Client: My target is a flavin reductase from Krasilnikovia cinnamomea: MTASSPDEHVGQRPTWLCRACAQPWPCPDARRELLQEFQGFTSVLTIYLSAQMCEAIQDFALHHDAPPPNLYQRFLGWVRSPESGEEPSA

The starting design is an antibody Fv: VH: QVQLQQPGTELVKPGASVKLSCKASGYNFLIRAMHWVKQRPGQGLEWIGHILPFIGLTNYNEKFKRMATLTVDKSSSTAYMQLSSLTSEDSAVYYCARSKSFKNYAMDYWGQGTSVTVSS VL: EIQMTQTTSSLSASLGDRVTISCRASQDVSDKLNWYQQKPDGTVKLLIYYASNLQSGVPSRFSGSGSGTDYSLTISNLEQEDIATYFCQQTDDLPFTFGGGTKLEIK

In silico complex, binder last:
Amino acid sequence: MTASSPDEHVGQRPTWLCRACAQPWPCPDARRELLQEFQGFTSVLTIYLSAQMCEAIQDFALHHDAPPPNLYQRFLGWVRSPESGEEPSA
Amino acid sequence: QVQLQQPGTELVKPGASVKLSCKASGYNFLIRAMHWVKQRPGQGLEWIGHILPFIGLTNYNEKFKRMATLTVDKSSSTAYMQLSSLTSEDSAVYYCARSKSFKNYAMDYWGQGTSVTVSS
Amino acid sequence: EIQMTQTTSSLSASLGDRVTISCRASQDVSDKLNWYQQKPDGTVKLLIYYASNLQSGVPSRFSGSGSGTDYSLTISNLEQEDIATYFCQQTDDLPFTFGGGTKLEIK
Repeated sequence: MTASSPDEHVGQRPTWLCRACAQPWPCPDARRELLQEFQGFTSVLTIYLSAQMCEAIQDFALHHDAPPPNLYQRFLGWVRSPESGEEPSA
Repeated sequence: QVQLQQPGTELVKPGASVKLSCKASGYNFLIRAMHWVKQRPGQGLEWIGHILPFIGLTNYNEKFKRMATLTVDKSSSTAYMQLSSLTSEDSAVYYCARSKSFKNYAMDYWGQGTSVTVSS
Repeated sequence: EIQMTQTTSSLSASLGDRVTISCRASQDVSDKLNWYQQKPDGTVKLLIYYASNLQSGVPSRFSGSGSGTDYSLTISNLEQEDIATYFCQQTDDLPFTFGGGTKLEIK
């Protein structure tokens, strides 16, 4: 099953899986795109991702799921890595 | 694909308000500013303002600040502009357009525009 | 607020011609100058951003140049589909402002 027209790599609520690739969002492609988009504005990117992590925590709680471990690492831990777009961790 | 969907026409009476919609798809709506632009018939383009959806931050052209209000619905990726106390001078086509990037305010995708007619 | 002036309001040229449309800002806009094409049906497209960068999908016969307060859009080898109105815009300082437009007609 191949997408002929790429979707953006955005998180699908309430699951927080990537709409385009179904990996946990932020997926490797989303991370690369976000770092590129916010080059020179890492503090703003951190604020945006912190807000998204809070929404995800709320969604996981509302659906009675145990939250996945290491949400901080998943949403924020890659933002200050010099090569975060090369080695996906989650 | 990037799409900005706007309704084609709106008819309003003088003194009334209208709320124009711009439904975005195909990109990360939250991190790129959405602009609104006015064009009266046979005339040029005027920037009304923009909104950054993830925090609701707005900037308005002072000329429109008293009549225009920009909002978003994050869950539906829809931007709105409410225009209040309309007069015949407000009859125009109103476009939404997105910023090319977070840092670049060039408007790289435009809606088809909504034609607003104010008549008694 | 920064005023953008396009002194030529309309321009007539032949297919295959090279035309240049000028835009002047009331102050230095640090190359934050964009060009848009509006077709007769109202459709608007970005052509050039940051004075000289060609937007993806725009034919290479379009080019932008200039700096400071004086900017130009050049269209080489005019085609029928280039019938449109062309607007410059500065995005250096709020409020963002457009030039008055230059309507291009083909003889």

How does it sit on the target?

Consultant: Every structure and outcome here is predicted rather than measured. Numbering runs sequentially along each chain.

The contacts come from VH. In CDR-H1, N28 rests against target V10 and hydrogen-bonds to target Y48. VH L30 also touches Y48, VH I31 lies against target E37, F38 and Y48, and VH R32 forms a salt bridge with E37. In CDR-H2, F54 meets target Y48. In CDR-H3, F102 nestles among target E37, F38, F41 and V44, with a backbone hydrogen bond to E37. VH K103 lies along target F41 and hydrogen-bonds to the backbone of target Q39.

Client: What does VH L30->Q do?

Consultant: It is predicted to be helpful, and this mutant becomes the running best. Glutamine lies against target Y48 just as leucine does. Its amide may suit a partly exposed spot better, but the unchanged contact does not explain the gain.

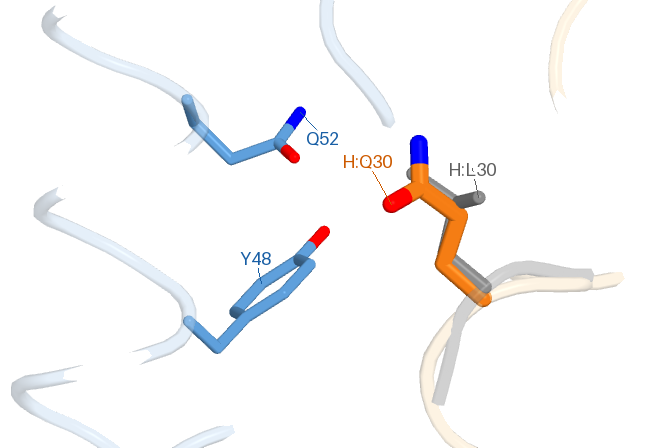
VH L30->Q with target Y48 and Q52, showing the old side chain in gray, the new in orange and target residues in blue. Only one of the repeated predictions is pictured each time, with dashes for its possible hydrogen bonds; the text goes by what most predictions agree on, which may be fewer bonds.

Client: What if VH S101->E and F102->L go on top of that?

Consultant: The pair is predicted to weaken binding greatly. VH 101 only grazes target E37 either way. Leucine keeps target E37 and F38 but loses F41 and V44, suggesting it is too small for that hydrophobic patch. Elsewhere, VH N28 leaves target V10 and VH I31 leaves target E37, and new contacts with target E8 do not compensate.

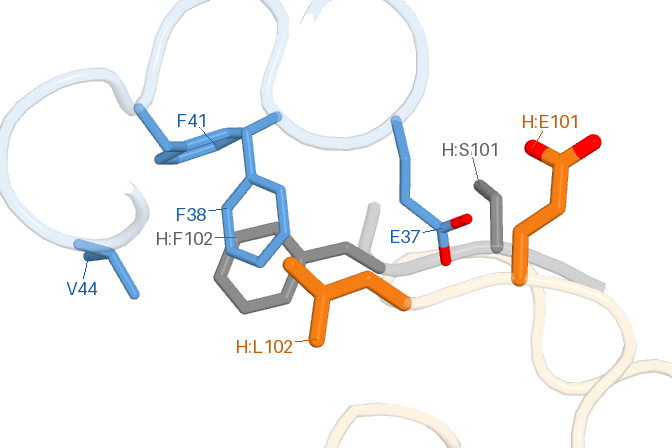
VH S101->E and F102->L with target E37, F38, F41 and V44.

Client: And VH F102->I with K103->Y?

Consultant: This mutant comes out behind in the prediction. Isoleucine retains only target F38, giving up even the backbone bond to E37. Tyrosine touches target F38 and F41 but drops the bond to Q39. A ring next door apparently cannot replace the one at VH 102.

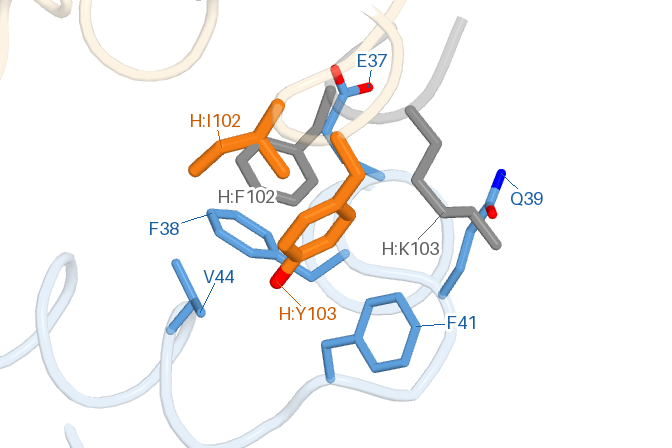
VH F102->I and K103->Y with target E37, F38, Q39, F41 and V44.

Client: How about VH N28->F with F102->Y?

Consultant: They are predicted to be very harmful, and the antibody can no longer be placed reliably. Phenylalanine cannot make asparagine's hydrogen bond to target Y48, and tyrosine brings a hydroxyl to a largely nonpolar patch. Either could be responsible.

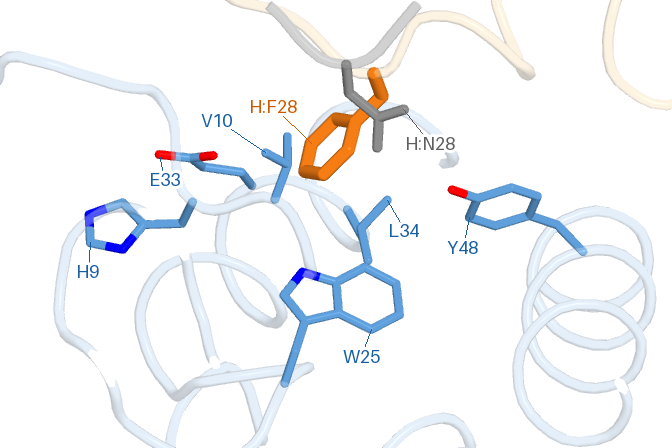
VH N28->F with target H9, V10, W25, E33, L34 and Y48.

Client: What happens with VH F54->I?

Consultant: That mutant is predicted to bind far more weakly. In the running best, the ring covers target V44, I47 and Y48, whereas isoleucine yields no trustworthy pose. Hydrophobicity alone seems insufficient, and this helical surface probably prefers a broad, flat ring.

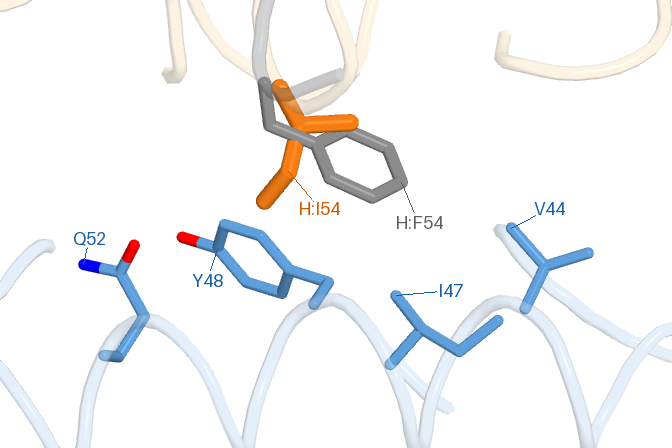
VH F54->I laid onto the earlier design's pose, with target V44, I47, Y48 and Q52.

Client: And VH G26->P with I31->P?

Consultant: Together they are predicted to be deleterious. VH 26 goes from brushing target E8 to resting on target R19, while VH 31 keeps target F38 and Y48 but loses E37. VH R98 gains a salt bridge to target E8, but VH N28 loses its bond to Y48, perhaps because the rigid prolines reshape the loop.

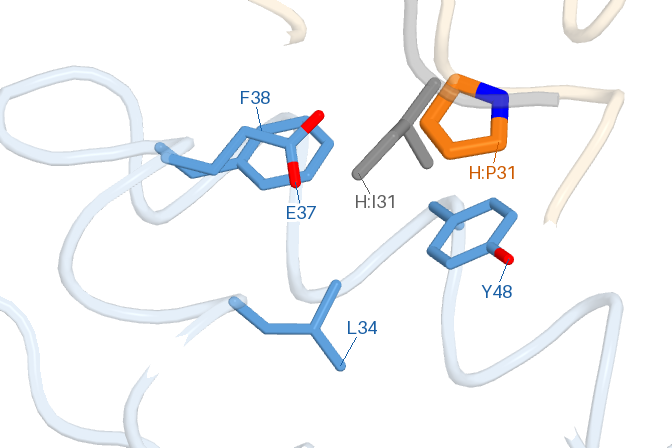
VH I31->P with target L34, E37, F38 and Y48.

Client: What about VH L57->E with K103->D?

Consultant: This pair is predicted to strengthen binding, and both mutations join the running best. VH 57 has no lasting target contact before or after. Aspartate stays against target F41 without lysine's bond to Q39, and VH Y27 now leans on target E8. These contacts give no clear reason for the gain, and neither mutation can be credited alone.

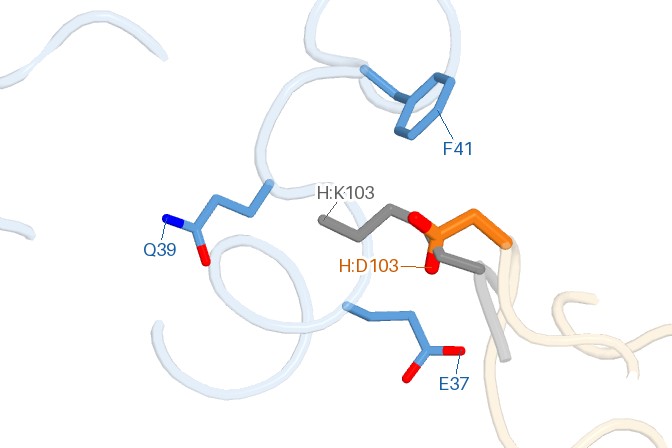
VH K103->D with target E37, Q39 and F41.

Client: How does VL S52->D fare?

Consultant: It is predicted to be neutral and is not carried forward. Neither side chain engages the target steadily. VH Y27 slips off target E8, with no evident cost.

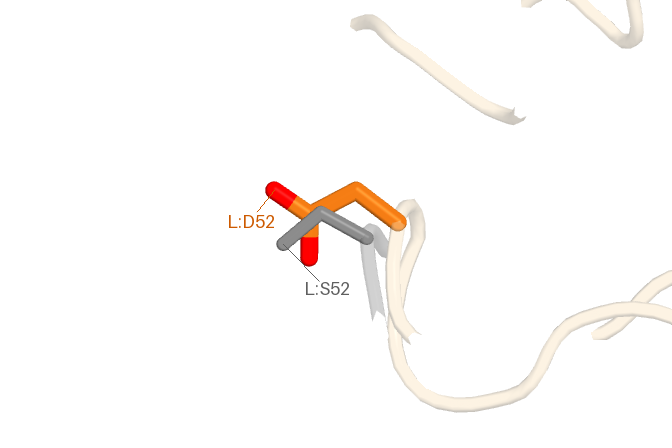
VL S52->D, with no target residue near enough to draw.

Client: And VH F102->L by itself?

Consultant: It is predicted to be strongly deleterious. Leucine preserves the backbone bond and the packing with target E37 and F38, but again loses F41 and V44. With the mutation isolated, the ring's longer reach is the likely reason phenylalanine does better.

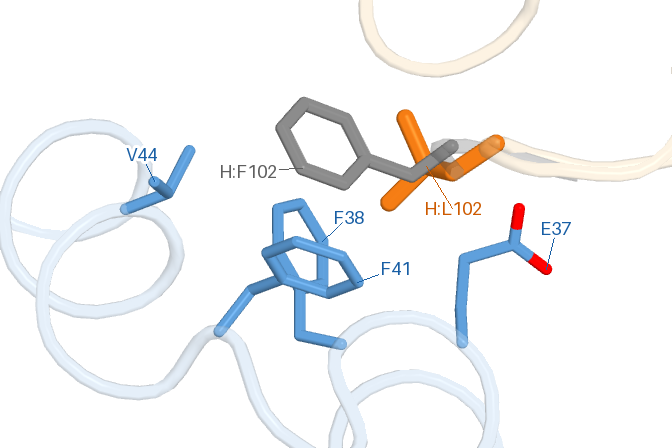
VH F102->L with target E37, F38, F41 and V44.

Client: What of VH Y27->D with S101->D?

Consultant: That mutant falls far behind in the prediction, with no dependable pose. In the running best, VH Y27 rests on target E8 and VH S101 skims target E37. Each mutation would put an acid beside an acid, so repulsion is plausible.

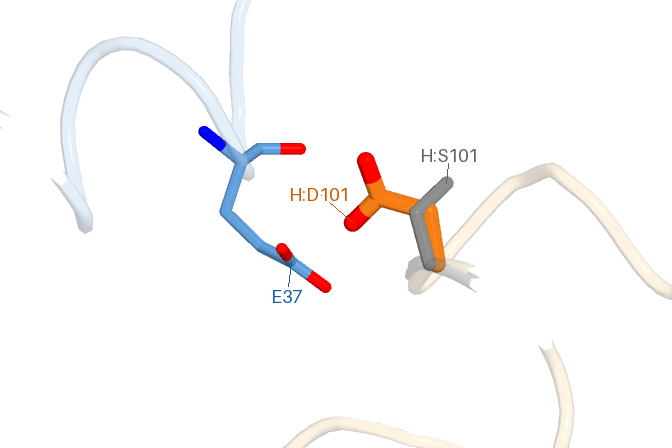
VH S101->D laid onto the earlier design's pose, with target E37.

Client: How about VH N28->T?

Consultant: It is predicted to weaken binding sharply. Asparagine sits against target V10 and bonds to Y48, while threonine hardly reaches either. VH Y27 trades packing for a backbone bond to target E8, VH Q30 loses a hydrogen bond it makes to target Q52 in the running best, and VH F102 loses its packing against target E37. Threonine is polar too, but probably too short and branched to do the amide's job.

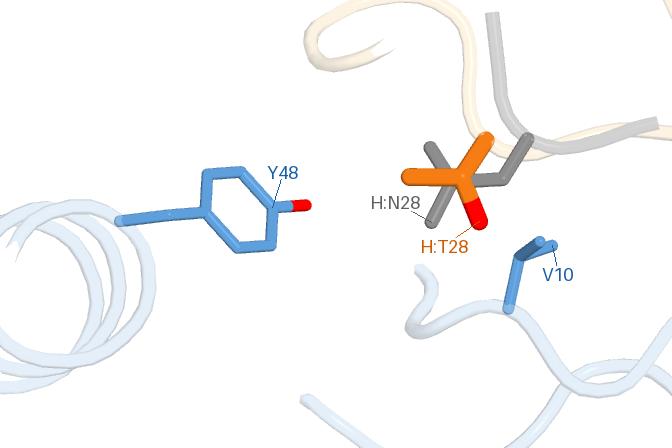
VH N28->T with target V10 and Y48.

Client: And VH G56->D with R98->K?

Consultant: This mutant comes out ahead in the prediction and becomes the running best. Neither position holds a steady target contact before or after, so the effect looks indirect. Target E8 gains a backbone hydrogen bond from VH N28 and a salt bridge from VH R32, while VH Y27 eases away from it. VH S101 replaces VH I31 against target E37. The added polar bonds may explain the gain, though which mutation brings them is unclear.

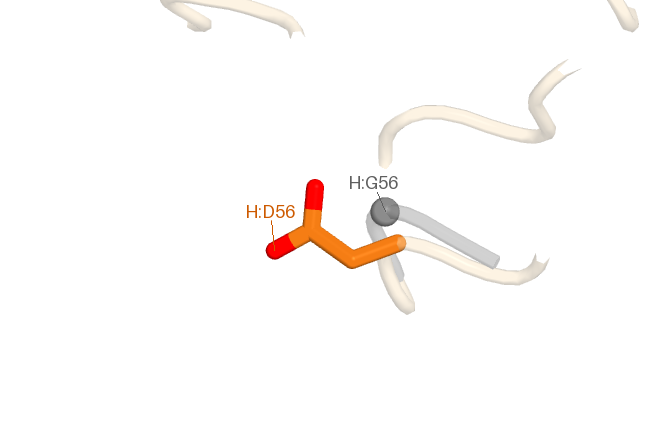
VH G56->D, with no target residue near enough to draw.

Client: What do VH R32->N and F54->I do?

Consultant: They are predicted to be very harmful, leaving the pose uncertain. Asparagine lacks the charge for arginine's salt bridges to target E8 and E37, and isoleucine removes the ring from target I47 and Y48. Since VH F54->I is already damaging alone, the arginine's share is unknown.

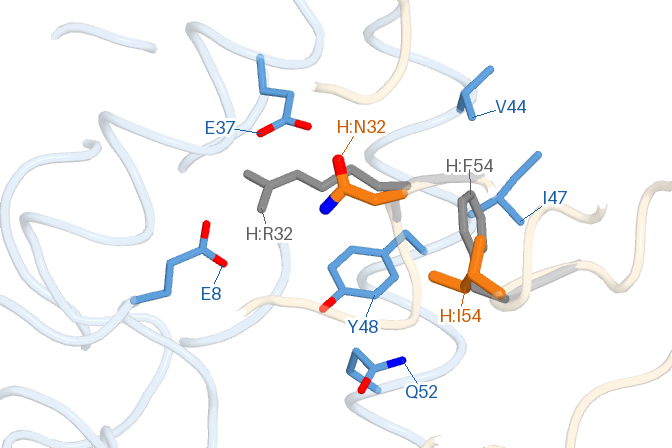
VH R32->N and F54->I laid onto the earlier design's pose, with target E8, E37, V44, I47, Y48 and Q52.

Client: And VH F54->S with F102->L?

Consultant: The mutant is predicted to bind much more weakly, and no reliable complex emerges. It loses the ring on target I47 and Y48 and the ring spanning target F38, F41 and V44, which likely removes much of the hydrophobic contact.

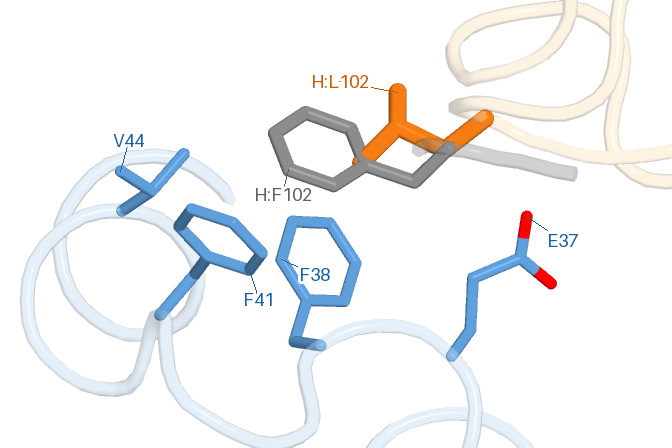
VH F102->L with target E37, F38, F41 and V44.

Client: What about VH Y27->R?

Consultant: It is predicted to be highly deleterious. Where tyrosine only brushes target E8, arginine lies against it and forms a salt bridge, and VH I31 regains target E37. However, VH N28 loses its hold on target E8, V10 and Y48. The new charge pair seems to displace more valuable contacts.

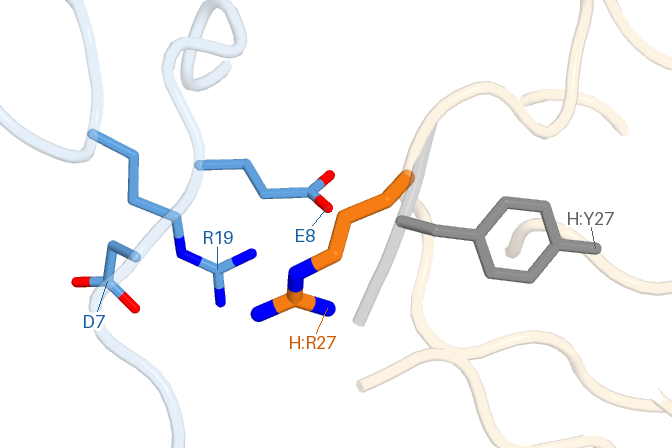
VH Y27->R with target D7, E8 and R19.

Client: How do VH I31->S and D103->E fare?

Consultant: They come out far behind in the prediction, without a credible pose. Serine would give up isoleucine's nonpolar bulk against target F38 and Y48, and glutamate lengthens the acid beside target F41. The lost bulk is a plausible cause, but the effects cannot be separated.

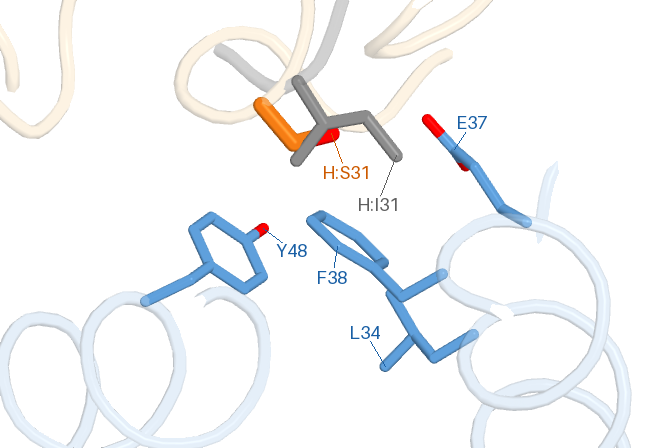
VH I31->S with target L34, E37, F38 and Y48.

Client: And VH Y27->R with R32->Q?

Consultant: This combination is predicted to weaken binding severely, and its placement is unresolved. Glutamine cannot keep the salt bridges to target E8 and E37. Arginine at VH 27, near E8 and unfavorable alone, apparently does not stand in.

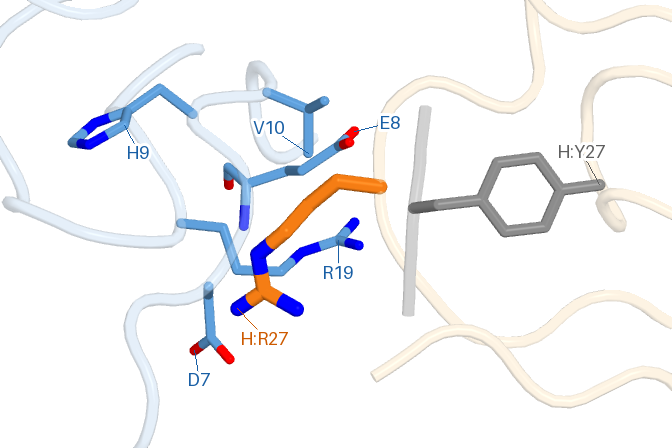
VH Y27->R laid onto the earlier design's pose, with target D7, E8, H9, V10 and R19.

Client: Which design is best overall?

Consultant: The one carrying VH L30->Q, G56->D, L57->E, R98->K and K103->D, with VL unchanged. It has a confidently modelled interface and is predicted to bind far more tightly than the start: VH: QVQLQQPGTELVKPGASVKLSCKASGYNFQIRAMHWVKQRPGQGLEWIGHILPFIDETNYNEKFKRMATLTVDKSSSTAYMQLSSLTSEDSAVYYCAKSKSFDNYAMDYWGQGTSVTVSS VL: EIQMTQTTSSLSASLGDRVTISCRASQDVSDKLNWYQQKPDGTVKLLIYYASNLQSGVPSRFSGSGSGTDYSLTISNLEQEDIATYFCQQTDDLPFTFGGGTKLEIK

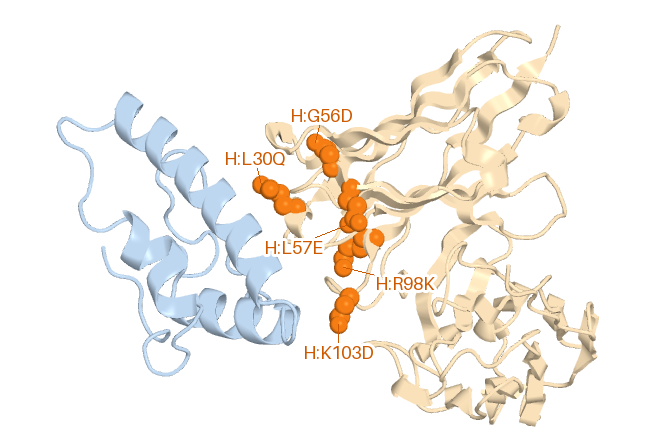
The whole final complex, with the target pale blue, the binder pale orange and side chains that differ from the start as orange spheres.

Client: So what does this target want from a binder?

Consultant: The predictions favor phenylalanine at VH 102, reaching across target F38, F41 and V44, and at VH 54, against target I47 and Y48. They also favor asparagine at VH 28, linking target E8, V10 and Y48, and glutamine at VH 30, by target Y48 and Q52. Paired mutations suggest keeping nonpolar VH I31 against target F38 and Y48, and positive VH R32 between target E8 and E37. Acids are accommodated at VH 56, 57 and 103, as is lysine at VH 98.

They disfavor replacing either ring with a smaller side chain or disturbing VH N28, even for a new salt bridge. Less certainly, they argue against prolines in CDR-H1 and acids at VH 27 and 101, which face the target's glutamates.